# Reading a minibinder's interface with holo-[acyl-carrier-protein] synthase

An arginine projects from a helix of holo-[acyl-carrier-protein] synthase from Erysipelotrichales, where it meets both acidic and nonpolar side chains of a 74-residue minibinder. That mix of chemistries runs through the whole site on this target.

Target sequence: MLLGVGCDIVEIARIKRAMEKESFLRVLSEQERKLFDRIPKERRAEWLAGRFAAKEAVIKAVHKEKSYVLSAVEILADAAGAPTCYIAGLQVEVSISHEKEYAIAYAAAMKE

Starting binder: QSIMQEYIDDVREEGENLTEEDLDEAEDYFYDMEEMFYDRSVKNGNYMLFQEFFGPGDEEEFEELMEELREELQ

Modelled complex:
């Protein structure tokens, strides 16, 4: 049963500005921070923008069930590099795309 | 605790080590973040996002801190 969908778009430059301060990185879980630290510095803003958009998309998709803070929505990757999101009791599907200036994300949540 | 409260705490912790240029940058950053997250919460329908970044009174606390730090420089 489909519970909701969410999408989000974010300017990569806004994320590049925000990540200049360490406090902003609280949007990442501990596991996500480990992934972030392995990303080459010149690609970190793009990577983080995708995760930020994905977290927002998931939060919108599930808002009728439960509220989440950004760090509690953990976006990891499978072996092929595709984004994954686990929330207990739900099936969550996430997709992320980037263009030169923007990151977008889509999420769908189903009960199961 | 909001994310910007943590930023305010970081600025307070550096305190007297900050130059006037550092304080100008801190103000620019704070208001850039406020604009970003207000804009997103209002325009994107993600109201809870703003509250995750900005708690009640954070702006007033930050402004008081900036006044205190600038006074300590001169």
């Amino acid at each position: 049963m489909l519970l909701g969908v969410g999408c989000d778009i974010v300017e990569i430059a806004r994320i590049k500005r925000a990540m200049e301060k360490e406090s902003f990185l609280r949007v990442l879980s501990e596991q996500e921070r480990k992934l972030f630290d392995r990303i080459p510095k010149e690609r970190r803003a793009e990577w983080l923008a995708g995760r930020f958009a994905a977290k927002e998309a998931v939060i919108k998709a599930v808002h009728k069930e439960k509220s989440y803070v950004l760090s509690a929505v953990e976006i990891l990757a499978d072996a092929a590099g595709a984004p994954t999101c686990y929330i207990a009791g739900l099936q969550v599907e996430v997709s992320i795309s980037h263009e030169k200036e923007y990151a977008i994300a889509y999420a769908a949540a189903m009960k199961e | 605790q909001s994310i910007m409260q943590e930023y305010i705490d970081d600025v307070r912790e550096e305190g007297e080590n900050l130059t006037e240029e550092d304080l100008d940058e801190a103000e620019d950053y704070f208001y850039d973040m406020e604009e970003m997250f207000y804009d997103r919460s209002v325009k994107n329908g993600n109201y809870m996002l703003f509250q995750e970044f900005f708690g009640p009174g954070d702006e007033e606390e930050f402004e008081e801190l900036m006044e205190e730090l600038r006074e300590e420089l001169q």

The structures here are models, and every effect on binding comes from a calculation on the interface, not from an experiment.

Trial 1. The binder takes E6Y+Y7Q+F53W. Beforehand, its E6 touches the target's S23 and forms a salt bridge with R26, its Y7 rests on the target's K21, and its F53 lies against the target's F24, V27 and L70. Together, the substitutions weaken predicted binding, so the start remains the best design so far. Y6 touches the target's R26 without a salt bridge, Q7 gains a hydrogen bond to the target's S23, and W53 extends to the target's F52. With all three changed at once, none can be singled out as the cause.

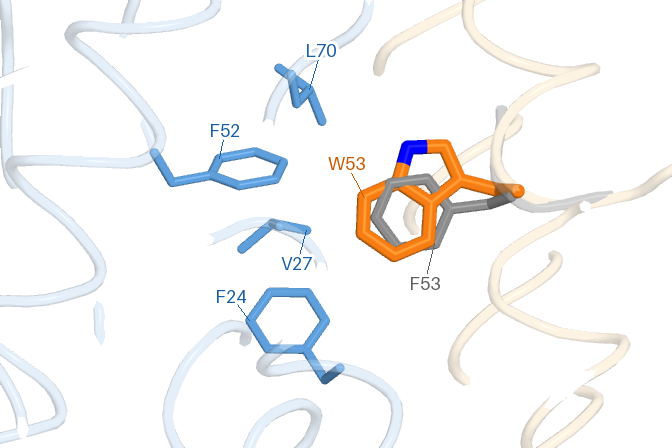
F53W beside the target's F24, V27, F52 and L70, with the old side chain gray, the new one orange and the target's residues blue. In every panel, a dashed line is a polar contact in that particular model; the text counts only contacts that most of the models share.

Trial 2. E52R reverses a charge in the binder's third helix, where the glutamate lies against the target's V69 and L70 and hydrogen-bonds to the L70 backbone. The predicted outcome for binding is a decline. The arginine only grazes this stretch of the target. A carboxylate can accept a hydrogen bond from a backbone NH and an arginine side chain cannot, which probably explains the loss.

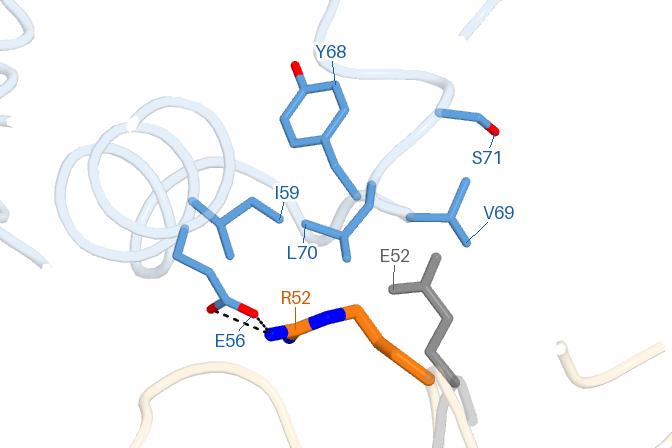
E52R near the target's I59, Y68, V69 and L70.

Trial 3. Y29E replaces a tyrosine in the binder's second helix that nestles against the target's R17, A18 and K21 and hydrogen-bonds to the A18 backbone. It makes for a far worse binder in the prediction. The model cannot place the variant reliably, so there are no new contacts to read. Presumably a negative charge, even near basic residues, cannot stand in for the ring and its hydroxyl.

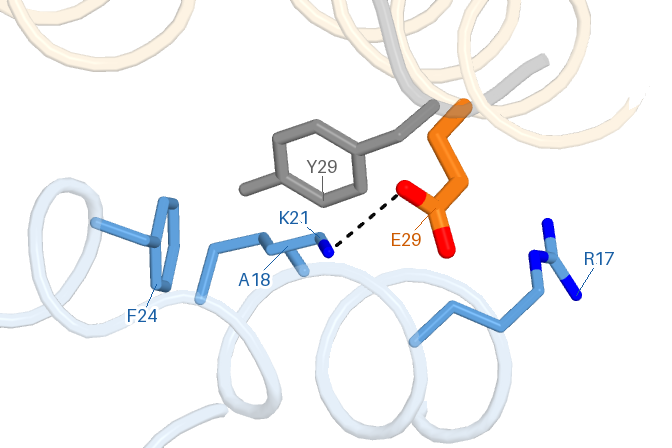
Y29E with the target's R17, A18, K21 and F24.

Trial 4. Y29L puts a nonpolar side chain where that tyrosine meets the target's R17, A18 and K21. The substitution greatly weakens predicted binding. Again no dependable bound arrangement emerges, which suggests that hydrophobic character alone is not enough here.

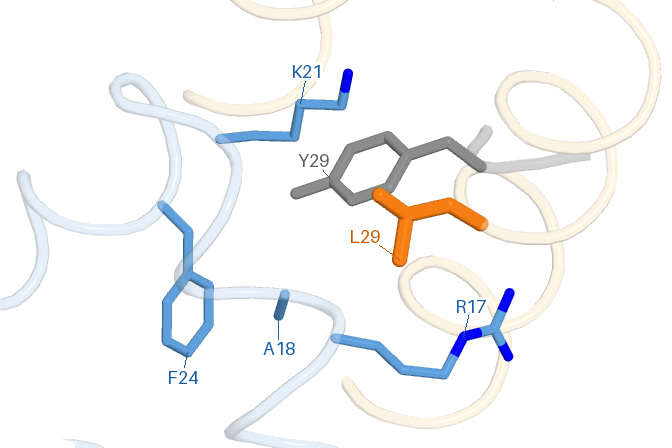
Y29L beside the target's R17, A18, K21 and F24.

Trial 5. Y29F keeps the binder's ring and removes only the hydroxyl, the group that bonds to the backbone of the target's A18. The computed outcome is a steep decline. F29 still touches the target's A18 and K21, though not R17, and new salt bridges from the binder's D32 and E35 to the target's R14 do not compensate. The missing hydrogen bond is the likely cause.

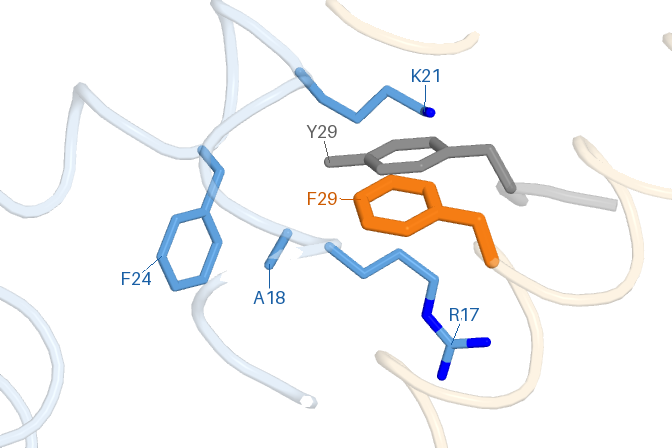
Y29F against the target's R17, A18, K21 and F24.

Trial 6. E52I trades the binder's glutamate, which contacts the target's V69 and L70, for a branched hydrocarbon. It makes for a worse binder in the model. Isoleucine keeps contact with the target's L70 but loses V69 and the backbone hydrogen bond. As with arginine, the trouble seems to be a side chain that cannot accept that bond.

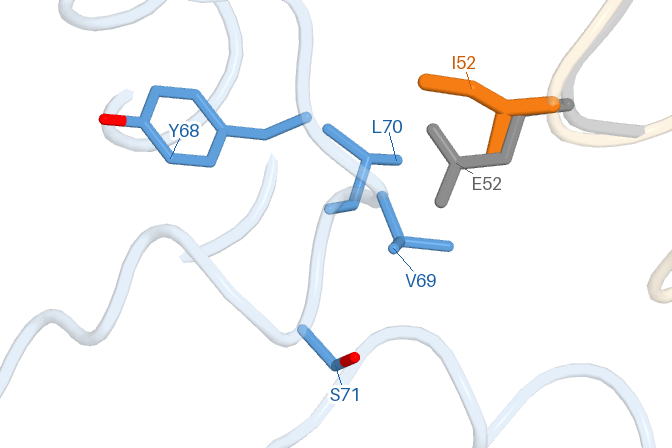
E52I alongside the target's Y68, V69, L70 and S71.

Trial 7. Y29Q sets an amide in place of the binder's tyrosine, by the target's R17, A18 and K21. This sharply weakens predicted binding, and the modelled position of the binder is too uncertain to interpret. Glutamine can donate a hydrogen bond, but it probably lacks the reach, rigidity and flat surface of tyrosine.

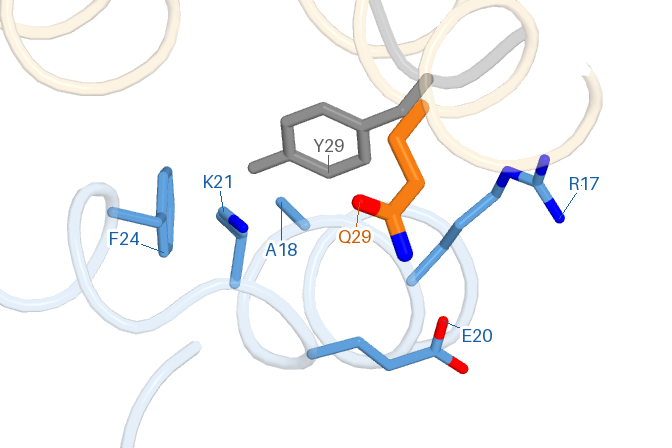
Y29Q among the target's R17, A18, E20, K21 and F24.

Trial 8. Y7T shrinks a residue in the binder's first helix that leans on the target's K21. The expected result is a decline in binding. Threonine only brushes the target's K21 and S23. The hydrocarbon stem of a lysine makes a good resting place for a ring, and threonine is likely too short to use it.

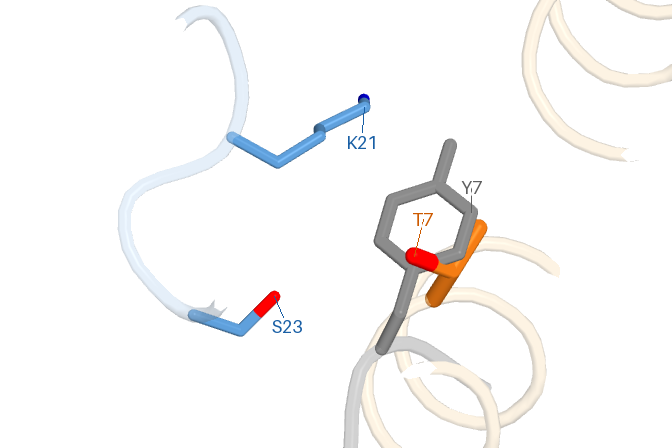
Y7T next to the target's K21 and S23.

Trial 9. I3L moves the branch point of a first-helix side chain that touches the target's R26. It makes for an essentially unchanged binder in the prediction, so the start is still the best design so far. L3 keeps its contact and adds the target's F24, while the binder's F53 loses touch with that same ring. The gain and the loss may simply cancel.

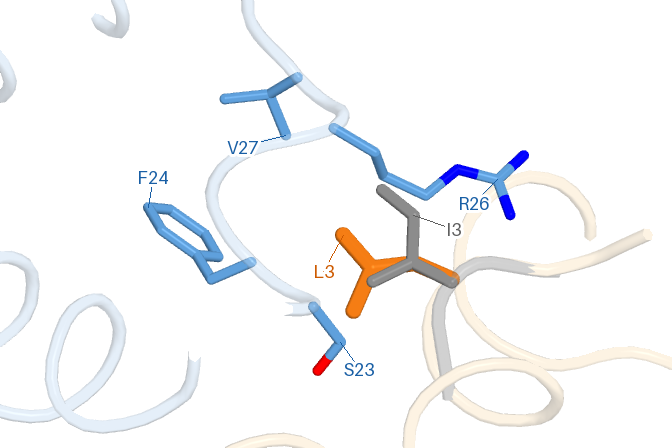
I3L with the target's S23, F24, R26 and V27.

Trial 10. Q1W+S2R+M36W alters the binder's N-terminal loop, where Q1 and S2 make backbone hydrogen bonds to the target's R26, and its second helix, where M36 rests on the target's R14. The set leaves predicted binding about as it is and is not kept. W1 and R2 make no lasting contact, while W36 touches the target's V10 as well as R14. The effects could offset one another, or all be small.

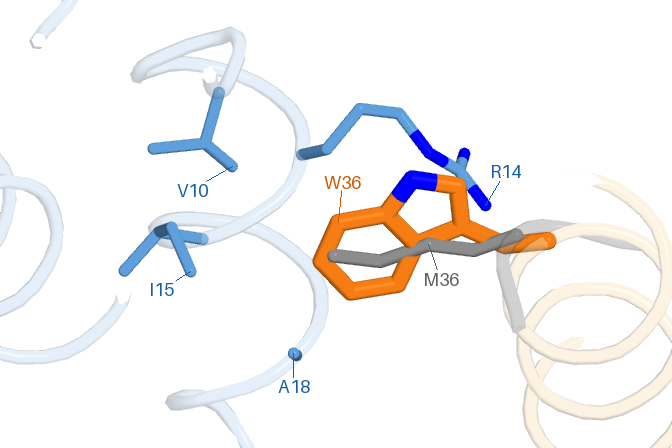
M36W near the target's V10, R14, I15 and A18.

Trial 11. M36F changes only the binder's methionine that lies on the target's R14. The predicted outcome is an improvement, and this becomes the best design so far. F36 spans the target's V10, R14 and I15. Nearby, the binder's R40 gains contact with the target's F52, and its N44 hydrogen-bonds to the target's K60. A rigid phenyl ring probably fills this largely nonpolar spot between strand and helix better than a flexible methionine.

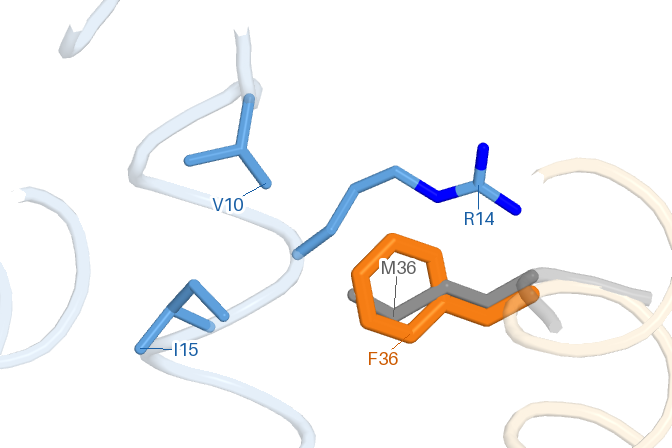
M36F against the target's V10, R14 and I15.

Trial 12. With M36F carried forward, E25V removes a second-helix glutamate that forms a salt bridge with the target's R17 but also sits near the target's negatively charged E20. It makes for a worse binder by prediction. Valine finds no lasting contact with the target, so the salt bridge appears to be worth more than any relief from repulsion.

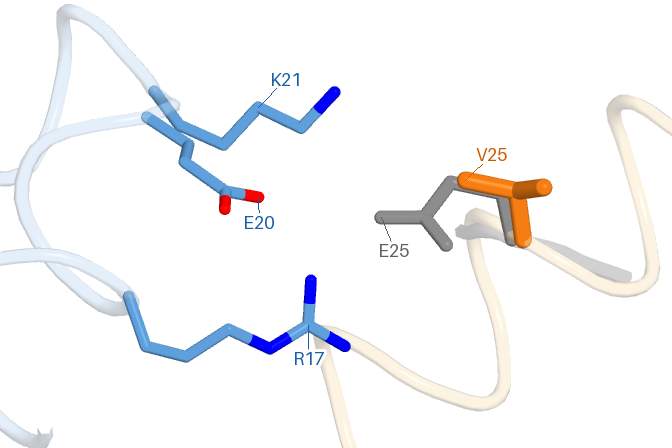
E25V beside the target's R17, E20 and K21.

Trial 13. Y29F returns, now in the binder carrying F36, and again removes the hydroxyl that bonds to the backbone of the target's A18. It greatly weakens predicted binding. This time the ring keeps its contacts with the target's R17, A18 and K21, which points more firmly to the hydroxyl, although the bond from the binder's N44 to the target's K60 also disappears.

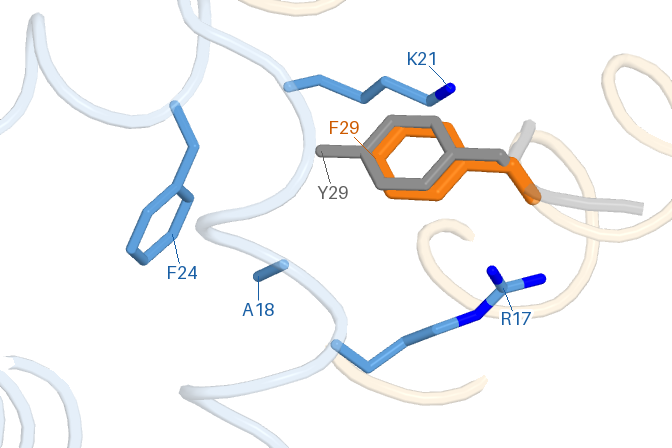
Y29F with the target's R17, A18, K21 and F24.

Trial 14. F36V puts a small branched side chain in place of the binder's ring that covers the target's V10, R14 and I15. The modelled outcome is a decline, so F36 stays. Valine reaches only the target's R14, and the neighbouring contacts that arrived with phenylalanine are lost too. It is probably too small to bridge the strand and the helix.

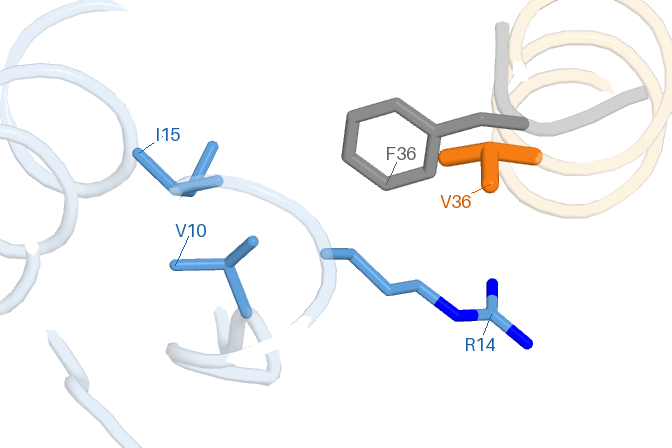
F36V near the target's V10, R14 and I15.

Trial 15. F37I replaces the next ring along the binder's second helix, which touches the target's F24 and F52. It makes for a better binder in the prediction and joins M36F in the best design so far. I37 itself has no persistent contact with the target. The binder's M33 shifts from the target's R17 to F24, its M48 meets the target's S67 and Y68, and its F53 leaves the target's L70. A smaller side chain may let its neighbours settle more favorably, but the contacts do not clearly explain the gain.

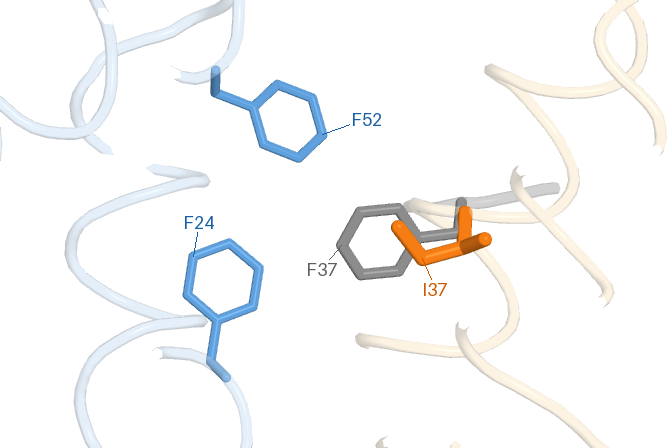
F37I beside the target's F24 and F52.

Trial 16. The binder takes E6Q+M33A+N44Y. Going in, its E6 touches the target's S23 and pairs with R26, its M33 sits on the target's A18 and F24, and its N44 hydrogen-bonds to the target's E56 and K60. The combination sharply weakens predicted binding and is dropped. Q6 keeps only the target's S23, A33 falls out of contact, and Y44 holds the target's K60 but not E56. Lost nonpolar packing and lost polar bonds are both plausible causes, and this trial cannot separate them.

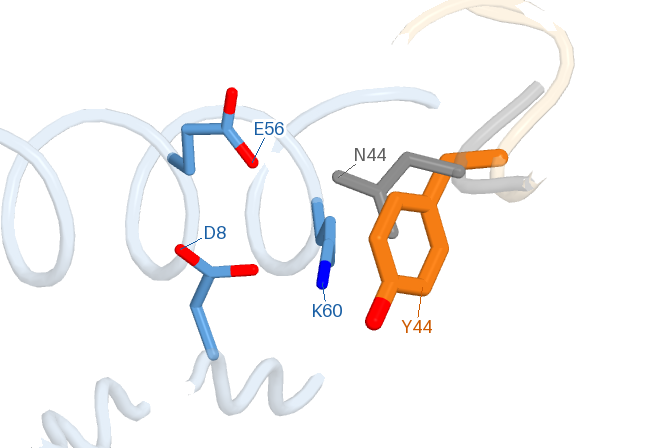
N44Y among the target's D8, E56 and K60.

Trial 17. E6V+T19S+Y47P changes the binder's glutamate at the target's S23 and R26, along with two binder residues that have no regular contact with the target, T19 in a loop and Y47 in the third helix. The predicted outcome is an improvement, and all three are kept. V6 touches only the target's S23, and the binder's M48 gains the target's V69. The target's R26 loses its salt bridge and its bonds to the binder's Q1 and S2. These contacts do not readily explain the result, and no single substitution can take the credit.

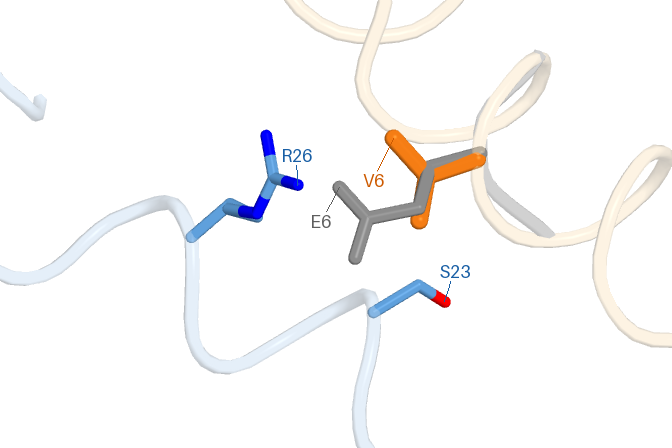
E6V next to the target's S23 and R26.

The best design overall carries E6V+T19S+M36F+F37I+Y47P. Its predicted binding is far better than that of the start, and its interface is modelled with confidence.

Final binder: QSIMQVYIDDVREEGENLSEEDLDEAEDYFYDMEEFIYDRSVKNGNPMLFQEFFGPGDEEEFEELMEELREELQ

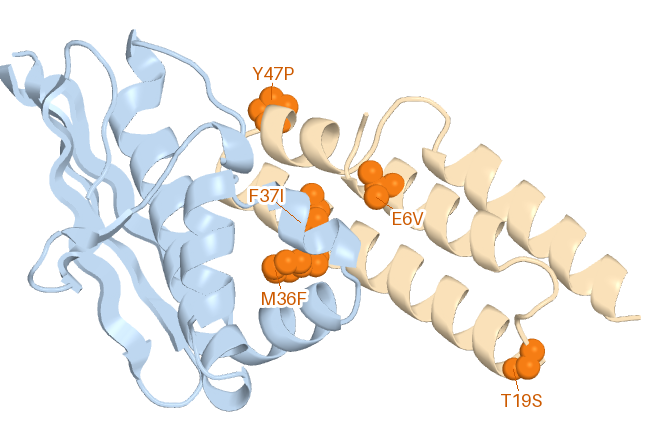
The whole final complex, with the target pale blue, the binder pale orange and the side chains that differ from the start as orange spheres.

Against this target, the predictions most clearly favor a tyrosine at binder position 29, with its ring against the target's R17, A18 and K21 and its hydroxyl bonded to the A18 backbone. Every replacement tried is predicted to bind far worse, even phenylalanine. At binder position 36 they favor phenylalanine, lying across the target's V10, R14 and I15, over methionine or valine. At position 37 they prefer isoleucine to phenylalanine, even though it touches the target less.

They also favor glutamate at binder position 25, facing the target's R17, and at position 52, facing the backbone of the target's L70, along with tyrosine at position 7 on the target's K21. In the final model, the binder's R40 and N44 make polar bonds with the target's D8 and E56, while its M33 and F53 cover the target's F24, though none of these is tested alone. The salt bridge to the target's R26 appears dispensable. The changes to avoid, by these predictions, are removing side chains that hydrogen-bond to the target's backbone, shrinking the rings at binder positions 7 and 36, and swapping the glutamates at 25 and 52 for nonpolar side chains.